Target, a bacterial BrnT family toxin: MNERLPKDPLESCVGFEWDEWNAKKNWDRHAVTPEEAEDVFFNDPLIVRSESPSKGREKRYWALGQTSNGRRLFVVFTVRRKLVRVISVRDQNRRENEAYSRYEEKNP

Starting minibinder: DELEKQKVLREINRIFMKLSYILRKLKKSKKGKKIAEKYKKEHEELLKKAEEIVKKYASLKEYKKVLKEHEKVLKEREKELKEVEQ

A model of the two together, with the target as the first chain:
């Protein structure tokens, strides 16, 4: 009926769920805390895309965003029972940063 | 009417995500940890209220009432977080 309704997975979310393993890995590998990863979801702009195609696994999404302090991050996450589960998070690479900047310029 | 309920619920859920984030930040300090503990029951009650309006097919008016409650709590907790972090 209304095809303009966004299929944004975050619209139904009510919080975050952290796997202790993923939190440690993200810190050990990329020096990103859970708080920084969560902060990304509350700052504009936030680009969210689904990973395609899923091979019989739970649906994954990626996001490009920034913390309140301007740290630009790339986040891979899933949604379970209305909770965001961050799988991995790291600083944006050069290509991601350039795409994010272009998006920012078009959506001030 | 059903579309408007979806929009309101979307906003309620986003506010609840922010509240959860604020509680996590509060837990980083001794003073903030006591504040977060104080509000643990209230936080759980807010989630239940959002779930109940959906489960019971509540009116749009009831959805908006729950939204306003979440907004009030968010403002209070944002203020408390600022005070702890200063």
């Amino acid at each position: 009926m209304n095809e303009r309704l966004p299929k944004d997975p975050l619209e139904s979310c009510v919080g975050f769920e952290w796997d202790e393993w993923n939190a440690k890995k993200n810190w050990d590998r990329h020096a990103v805390t859970p708080e920084e990863a969560e902060d990304v979801f509350f700052n504009d702009p936030l680009i969210v895309r689904s990973e395609s195609p899923s091979k019989g696994r739970e649906k994954r999404y990626w996001a490009l965003g920034q913390t309140s302090n301007g740290r630009r991050l790339f986040v891979v996450f899933t949604v379970r029972r209305k909770l965001v589960r961050v799988i991995s998070v790291r600083d944006q690479n050069r290509r991601e940063n350039e795409a994010y900047s272009r998006y920012e310029e078009k959506n001030p | 009417d059903e579309l408007e309920k979806q929009k309101v619920l979307r906003e309620i859920n986003r506010i609840f995500m922010k509240l959860s984030y604020i509680l996590r930040k509060l837990k980083k300090s001794k003073k903030g940890k006591k504040i977060a503990e104080k509000y643990k029951k209230e936080h759980e009650e807010l989630l239940k209220k959002a779930e109940e309006i959906v489960k019971k097919y509540a009116s749009l008016k009831e959805y908006k009432k729950v939204l306003k409650e979440h907004e009030k709590v968010l403002k209070e907790r944002e203020k408390e977080l600022k005070e702890v972090e200063q």

Every structure and binding outcome described here is a computational prediction, not a measurement.

The first design puts tyrosine in place of the binder's Phe16, which touches target Val14, and arginine in place of Tyr21, which lies against target Glu35, Glu38, Asp39 and Phe42. How do these two helix 1 mutations rate for binding?

Prediction: Beneficial, most likely. Tyr16 still touches Val14, while Arg21 forms salt bridges with Glu38 and Asp39 and hydrogen-bonds to the Glu35 backbone. A positive charge probably suits this acidic patch, though Tyr16 may contribute. This design becomes the parent, the best so far, on which further mutations are made.

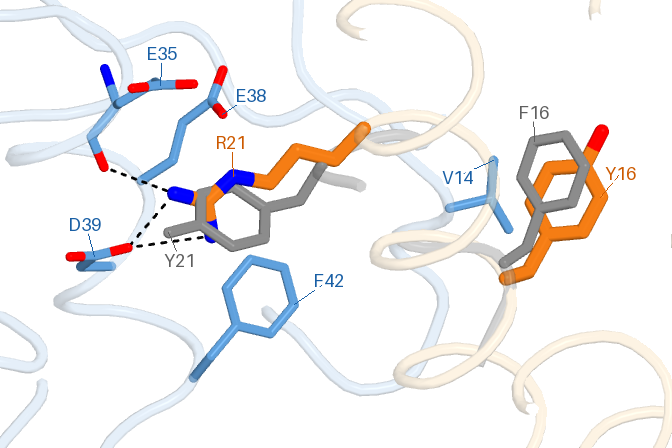
Arginine in place of Tyr21 and tyrosine in place of Phe16 (old side chains gray, new orange), with target Val14, Glu35, Glu38, Asp39 and Phe42 (blue). Only one of the repeated predictions is pictured each time, with dashes for its possible hydrogen bonds; the text counts only contacts that most of the models share.

Binder Asn13 and Ser20 hydrogen-bond to the target's backbone at Glu11 and Val14, respectively. What happens to binding with histidine in place of Asn13 and aspartate in place of Ser20?

Prediction: It likely goes up. His13 keeps the hydrogen bond and lies along target Glu11, Ser12 and Cys13, while Asp20 meets target Gly15 and bonds to the Phe16 backbone. Binder Arg14 also gains a salt bridge to target Asp44. Fuller coverage of the target's loop may explain the gain, and both mutations carry forward.

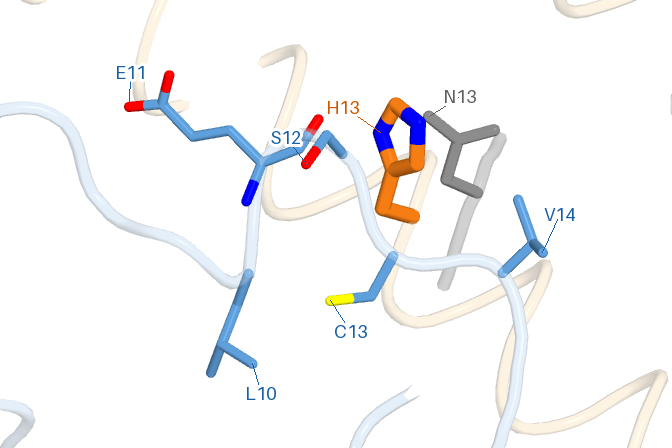
Histidine in place of Asn13, beside target Leu10 through Val14.

Binder Arg14 contacts target Phe41, Phe42 and Asp44, and Arg21 holds the acidic patch. Is a design with aspartate in place of Arg14 and methionine in place of Arg21 a poorer binder than the parent?

Prediction: Yes, far poorer. No reliable pose emerges, so new contacts cannot be assigned. Removing two positive charges and adding a negative one plausibly clashes with this acidic surface. The parent stays.

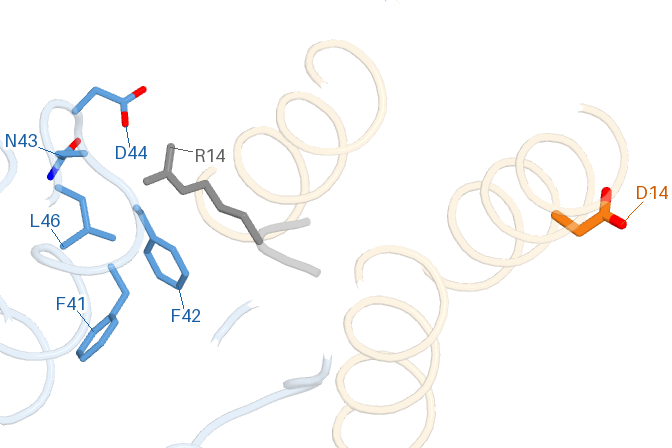
Aspartate in place of Arg14, overlaid on the parent's pose near target Phe41, Phe42 and Asp44.

Binder Arg24 pairs with target Glu38, and Arg77, on helix 3, bonds to the target's Val14 backbone. How would tyrosine in place of Arg24 and phenylalanine in place of Arg77 change engagement?

Prediction: Engagement is expected to weaken greatly. Neither ring finds a lasting contact, and binder Asp20 leaves the loop. The lost salt bridge may matter, but neither mutation is tested alone.

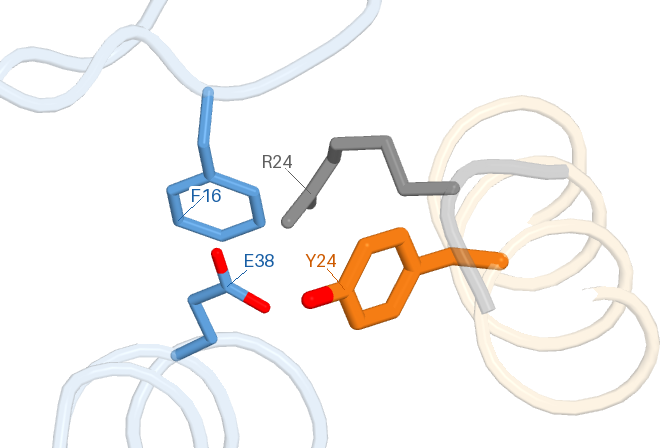
Tyrosine in place of Arg24, with target Phe16 and Glu38.

Binder Gln6 touches target Leu5 and Glu11 and bonds to the Pro6 backbone. How does asparagine in place of Gln6 rate, together with glutamine in place of Arg24, the partner of target Glu38?

Prediction: Harmful, most likely. Asn6 reaches only Glu11, and Gln24 has no stable partner. Shorter reach at one position and lost charge at the other could both contribute.

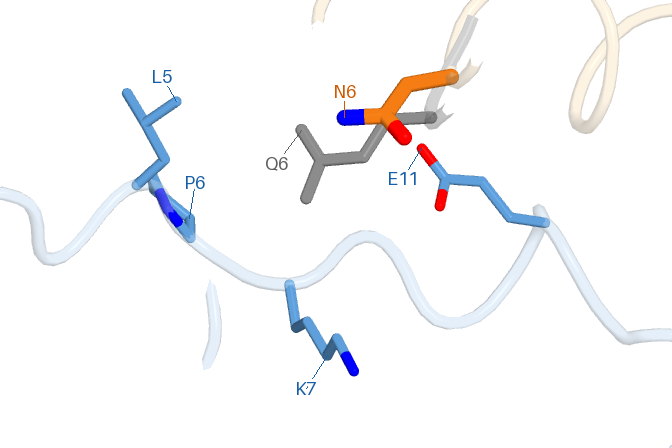
Asparagine in place of Gln6, with target Leu5, Pro6 and Glu11.

Binder Glu2 grazes target Leu5, while Asp20 contacts target Gly15 and Phe16. What happens to binding with alanine in place of Glu2 and serine in place of Asp20?

Prediction: It likely goes down. Ala2 still grazes Leu5, but Ser20 only brushes target Val14 and Gly15, and binder Gln6 slips off Leu5. Looser loop contact is a possible cause.

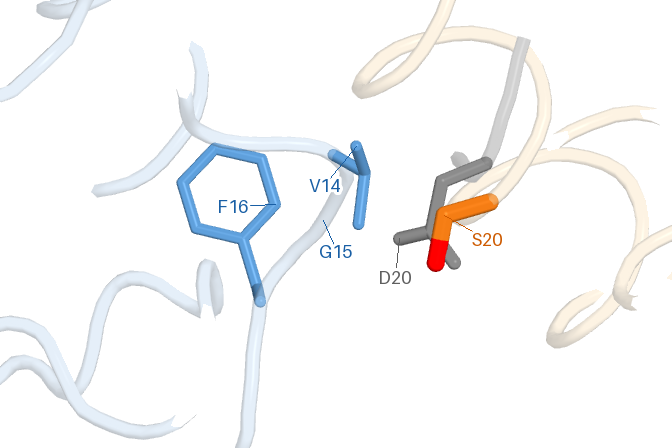
Serine in place of Asp20, with target Val14, Gly15 and Phe16.

Binder Leu9 rests on target Glu11, and His13 spans target Glu11 to Cys13. Do alanine in place of Leu9 and glycine in place of His13 make a poorer binder?

Prediction: Yes, it is modelled as poorer. Ala9 retains contact with Glu11, but Gly13 merely skims Cys13. Glycine offers the loop no side chain and may also destabilize the helix.

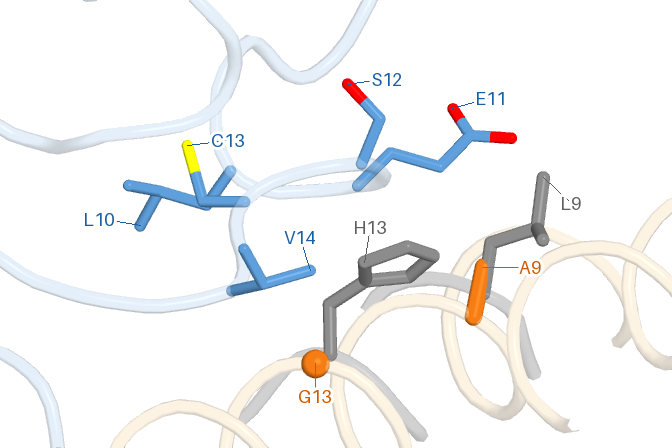
Glycine in place of His13 and alanine in place of Leu9, beside target Leu10 through Val14.

Binder Lys25 forms a salt bridge with target Glu35, and Arg77 bonds to the target's Val14 backbone. How would leucine in place of Lys25 and glutamine in place of Arg77 change engagement?

Prediction: It likely stays about the same, and the parent is kept. Neither new residue holds the target. Binder Leu47 picks up Val14, and Glu51 replaces Glu69 as the partner of target Lys82. The lost contacts seem dispensable or compensated.

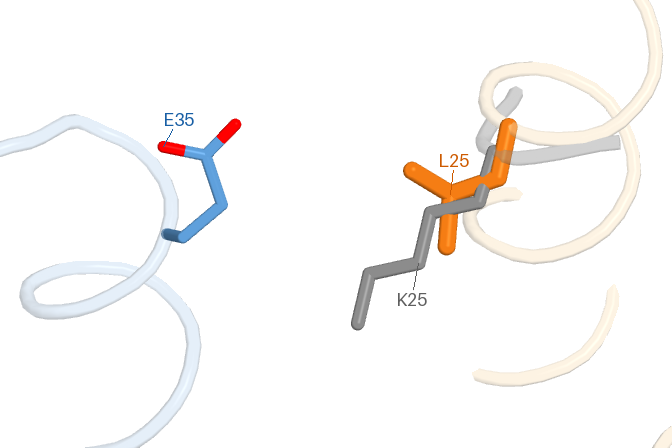
Leucine in place of Lys25, with target Glu35.

Binder Glu2 lightly touches target Leu5, while Arg14 bonds to the target's Phe41 backbone, leans on Phe42 and pairs with Asp44. How do aspartate in place of Glu2 and glutamine in place of Arg14 rate?

Prediction: Probably harmful. Asp2 makes no persistent contact, and Gln14 keeps only the backbone bond. This suggests that the bond cannot substitute for arginine's charge and its contact with Phe42.

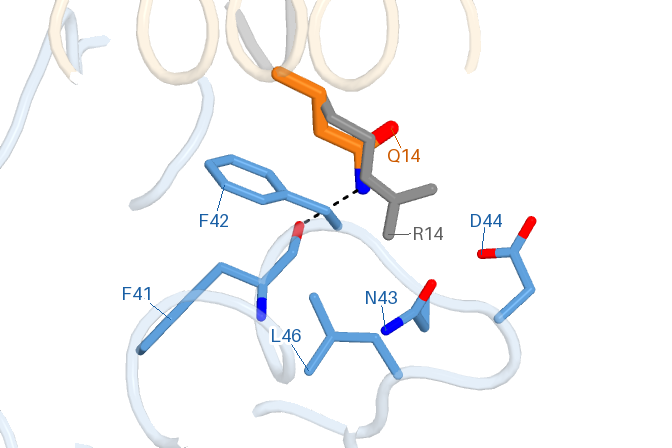
Glutamine in place of Arg14, with target Phe41, Phe42 and Asp44.

Binder His13 lines the target's loop at Glu11 to Cys13, and Arg21 bridges target Glu38 and Asp39. What happens with glycine in place of His13 and tyrosine in place of Arg21?

Prediction: Binding likely falls sharply. Gly13 only brushes the loop, and Tyr21 hardly reaches Glu38. The drop exceeds that of the earlier Gly13 design, consistent with an added cost for losing Arg21's salt bridges.

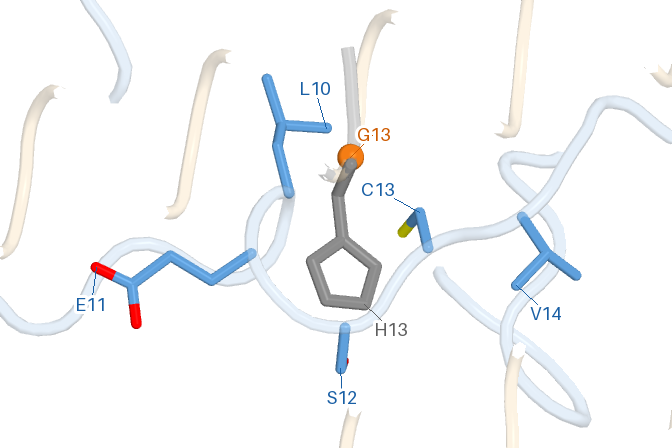
Glycine in place of His13, beside target Leu10 through Val14.

Binder Leu3 skims target Leu5, and Arg21 touches target Phe42 as well as the acidic patch. Is the binder poorer with glutamate in place of Leu3 and alanine in place of Arg21?

Prediction: Yes, poorer binding is expected. Glu3 finds no lasting partner, and Ala21 keeps only Phe42. Nonpolar contact alone apparently cannot replace the charge pairing.

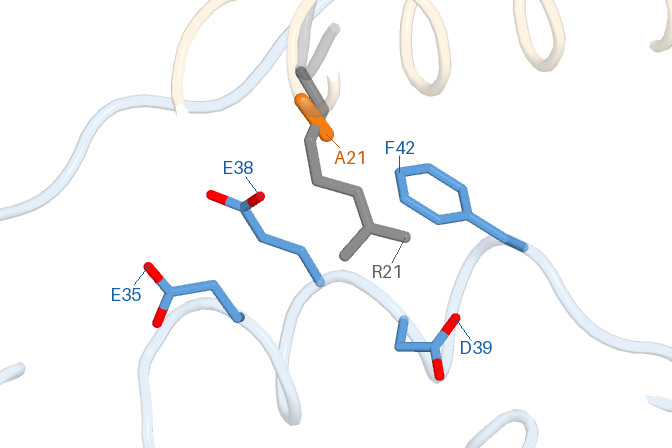
Alanine in place of Arg21, with target Glu35, Glu38, Asp39 and Phe42.

Binder Leu9 sits against target Glu11, while Tyr39, on helix 2, has no regular target contact. How would arginine in place of Leu9 and lysine in place of Tyr39 change engagement?

Prediction: Engagement is expected to strengthen greatly, and both mutations join the parent. Arg9 stays against Glu11 and adds a salt bridge, a plausible source of the gain. Lys39 holds no target residue, though its charge could help indirectly. Binder Leu3, Arg10 and Leu47 gain contacts, while Asp20 loses its loop contacts, which therefore appear nonessential.

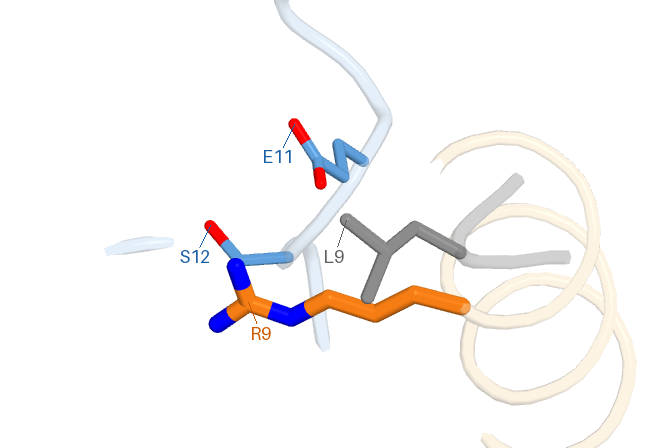
Arginine in place of Leu9, with target Glu11 and Ser12.

Binder Met17 nestles among target Cys13 through Phe16, Phe42 and Val84, and Lys18 lies on target Phe42. How do isoleucine in place of Met17 and histidine in place of Lys18 rate?

Prediction: Very harmful, most likely. Ile17 loses only Val84, and His18 still touches Phe42. Branched isoleucine may fit less deeply than flexible methionine, but these modest contact changes do not fully explain the drop.

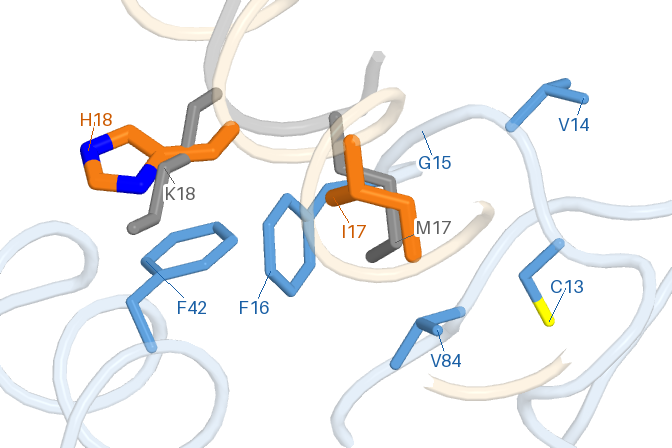
Isoleucine in place of Met17 and histidine in place of Lys18, with target Cys13 through Phe16, Phe42 and Val84.

Binder Lys18 and Arg21 both touch target Phe42, and Arg21 also pairs with target Glu38 and Asp39. What happens with valine in place of Lys18 and asparagine in place of Arg21?

Prediction: Binding likely drops steeply, and the binder cannot be placed with confidence. These shorter, neutral residues presumably sacrifice both reach and attraction to the acidic patch.

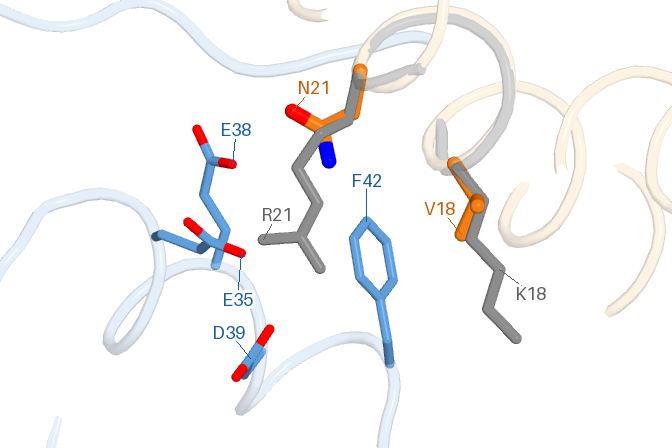
Asparagine in place of Arg21 and valine in place of Lys18, overlaid on the parent's pose near target Glu35, Glu38, Asp39 and Phe42.

Binder Arg10 pairs with target Asp8 and touches Leu10 and Glu11, while Arg14 holds target Phe42 and Asp44. Do histidine in place of Arg10 and lysine in place of Arg14 give a poorer binder?

Prediction: Yes, it is computed to be much poorer. His10 makes only a hydrogen bond to Asp8. Lys14 keeps the Asp44 salt bridge but loses Phe42. Arginine's broad, hydrogen-bonding tip may matter alongside its charge.

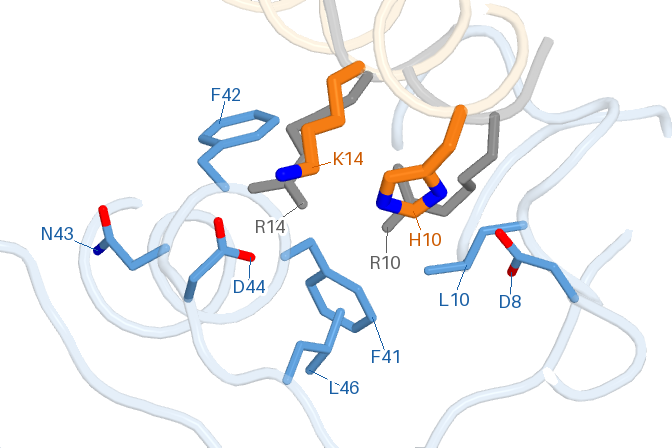
Histidine in place of Arg10 and lysine in place of Arg14, with target Asp8, Leu10, Phe42 and Asp44.

Binder Arg9 and Arg24 form salt bridges with target Glu11 and Glu38, respectively. How would alanine in place of Arg9 and lysine in place of Arg24 change engagement?

Prediction: It likely weakens greatly. Ala9 scarcely meets Glu11, and Lys24 bonds to the target's Phe16 backbone instead of Glu38. Losing both salt bridges is the probable cause.

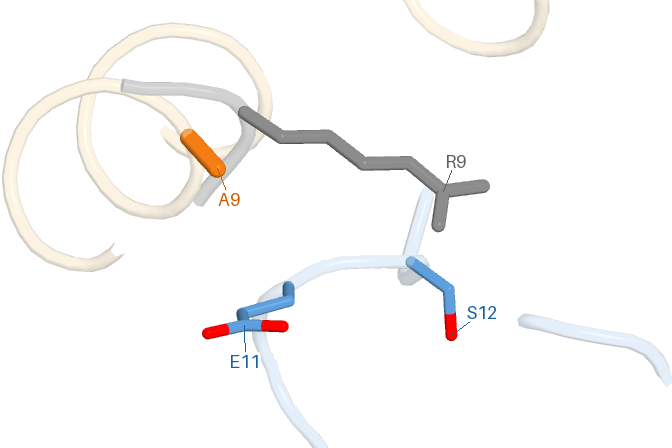
Alanine in place of Arg9, with target Glu11 and Ser12.

The best design overall carries Arg9, His13, Tyr16, Asp20, Arg21 and Lys39 and is predicted to bind far better than the start: DELEKQKVRREIHRIYMKLDRILRKLKKSKKGKKIAEKKKKEHEELLKKAEEIVKKYASLKEYKKVLKEHEKVLKEREKELKEVEQ

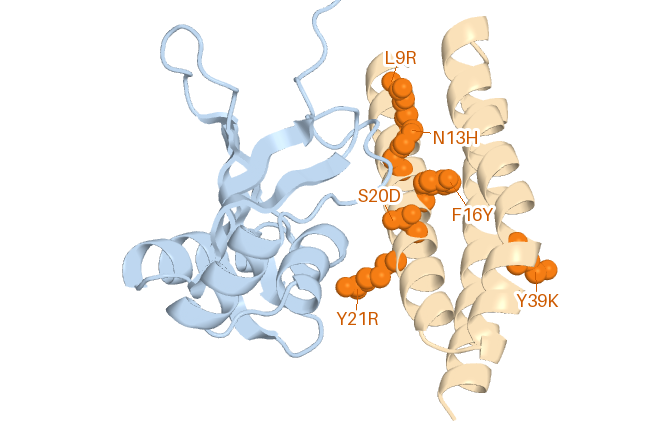
The final complex, with the target pale blue, the binder pale orange and the mutated side chains as orange spheres.

The predictions favor a binder whose first helix surrounds a nonpolar center with arginines. Binder Arg9 pairs with target Glu11, Arg10 with Asp8, Arg14 with Asp44, Arg21 with Glu38 and Asp39, and Arg24 with Glu38. At the center, they favor a long, flexible methionine at binder position 17, reaching target Val84, with binder Lys18 against target Phe42. Binder Gln6 and His13 supply polar side chains large enough to line the target's loop, whereas Lys25 and Arg77 appear replaceable.

The predictions disfavor neutral or acidic replacements for the helix 1 arginines, glycine at 13, and isoleucine at 17 combined with histidine at 18. Even designs with lysine at 14 or 24 fare badly. Because every mutation comes paired with another, each single-position preference remains an inference.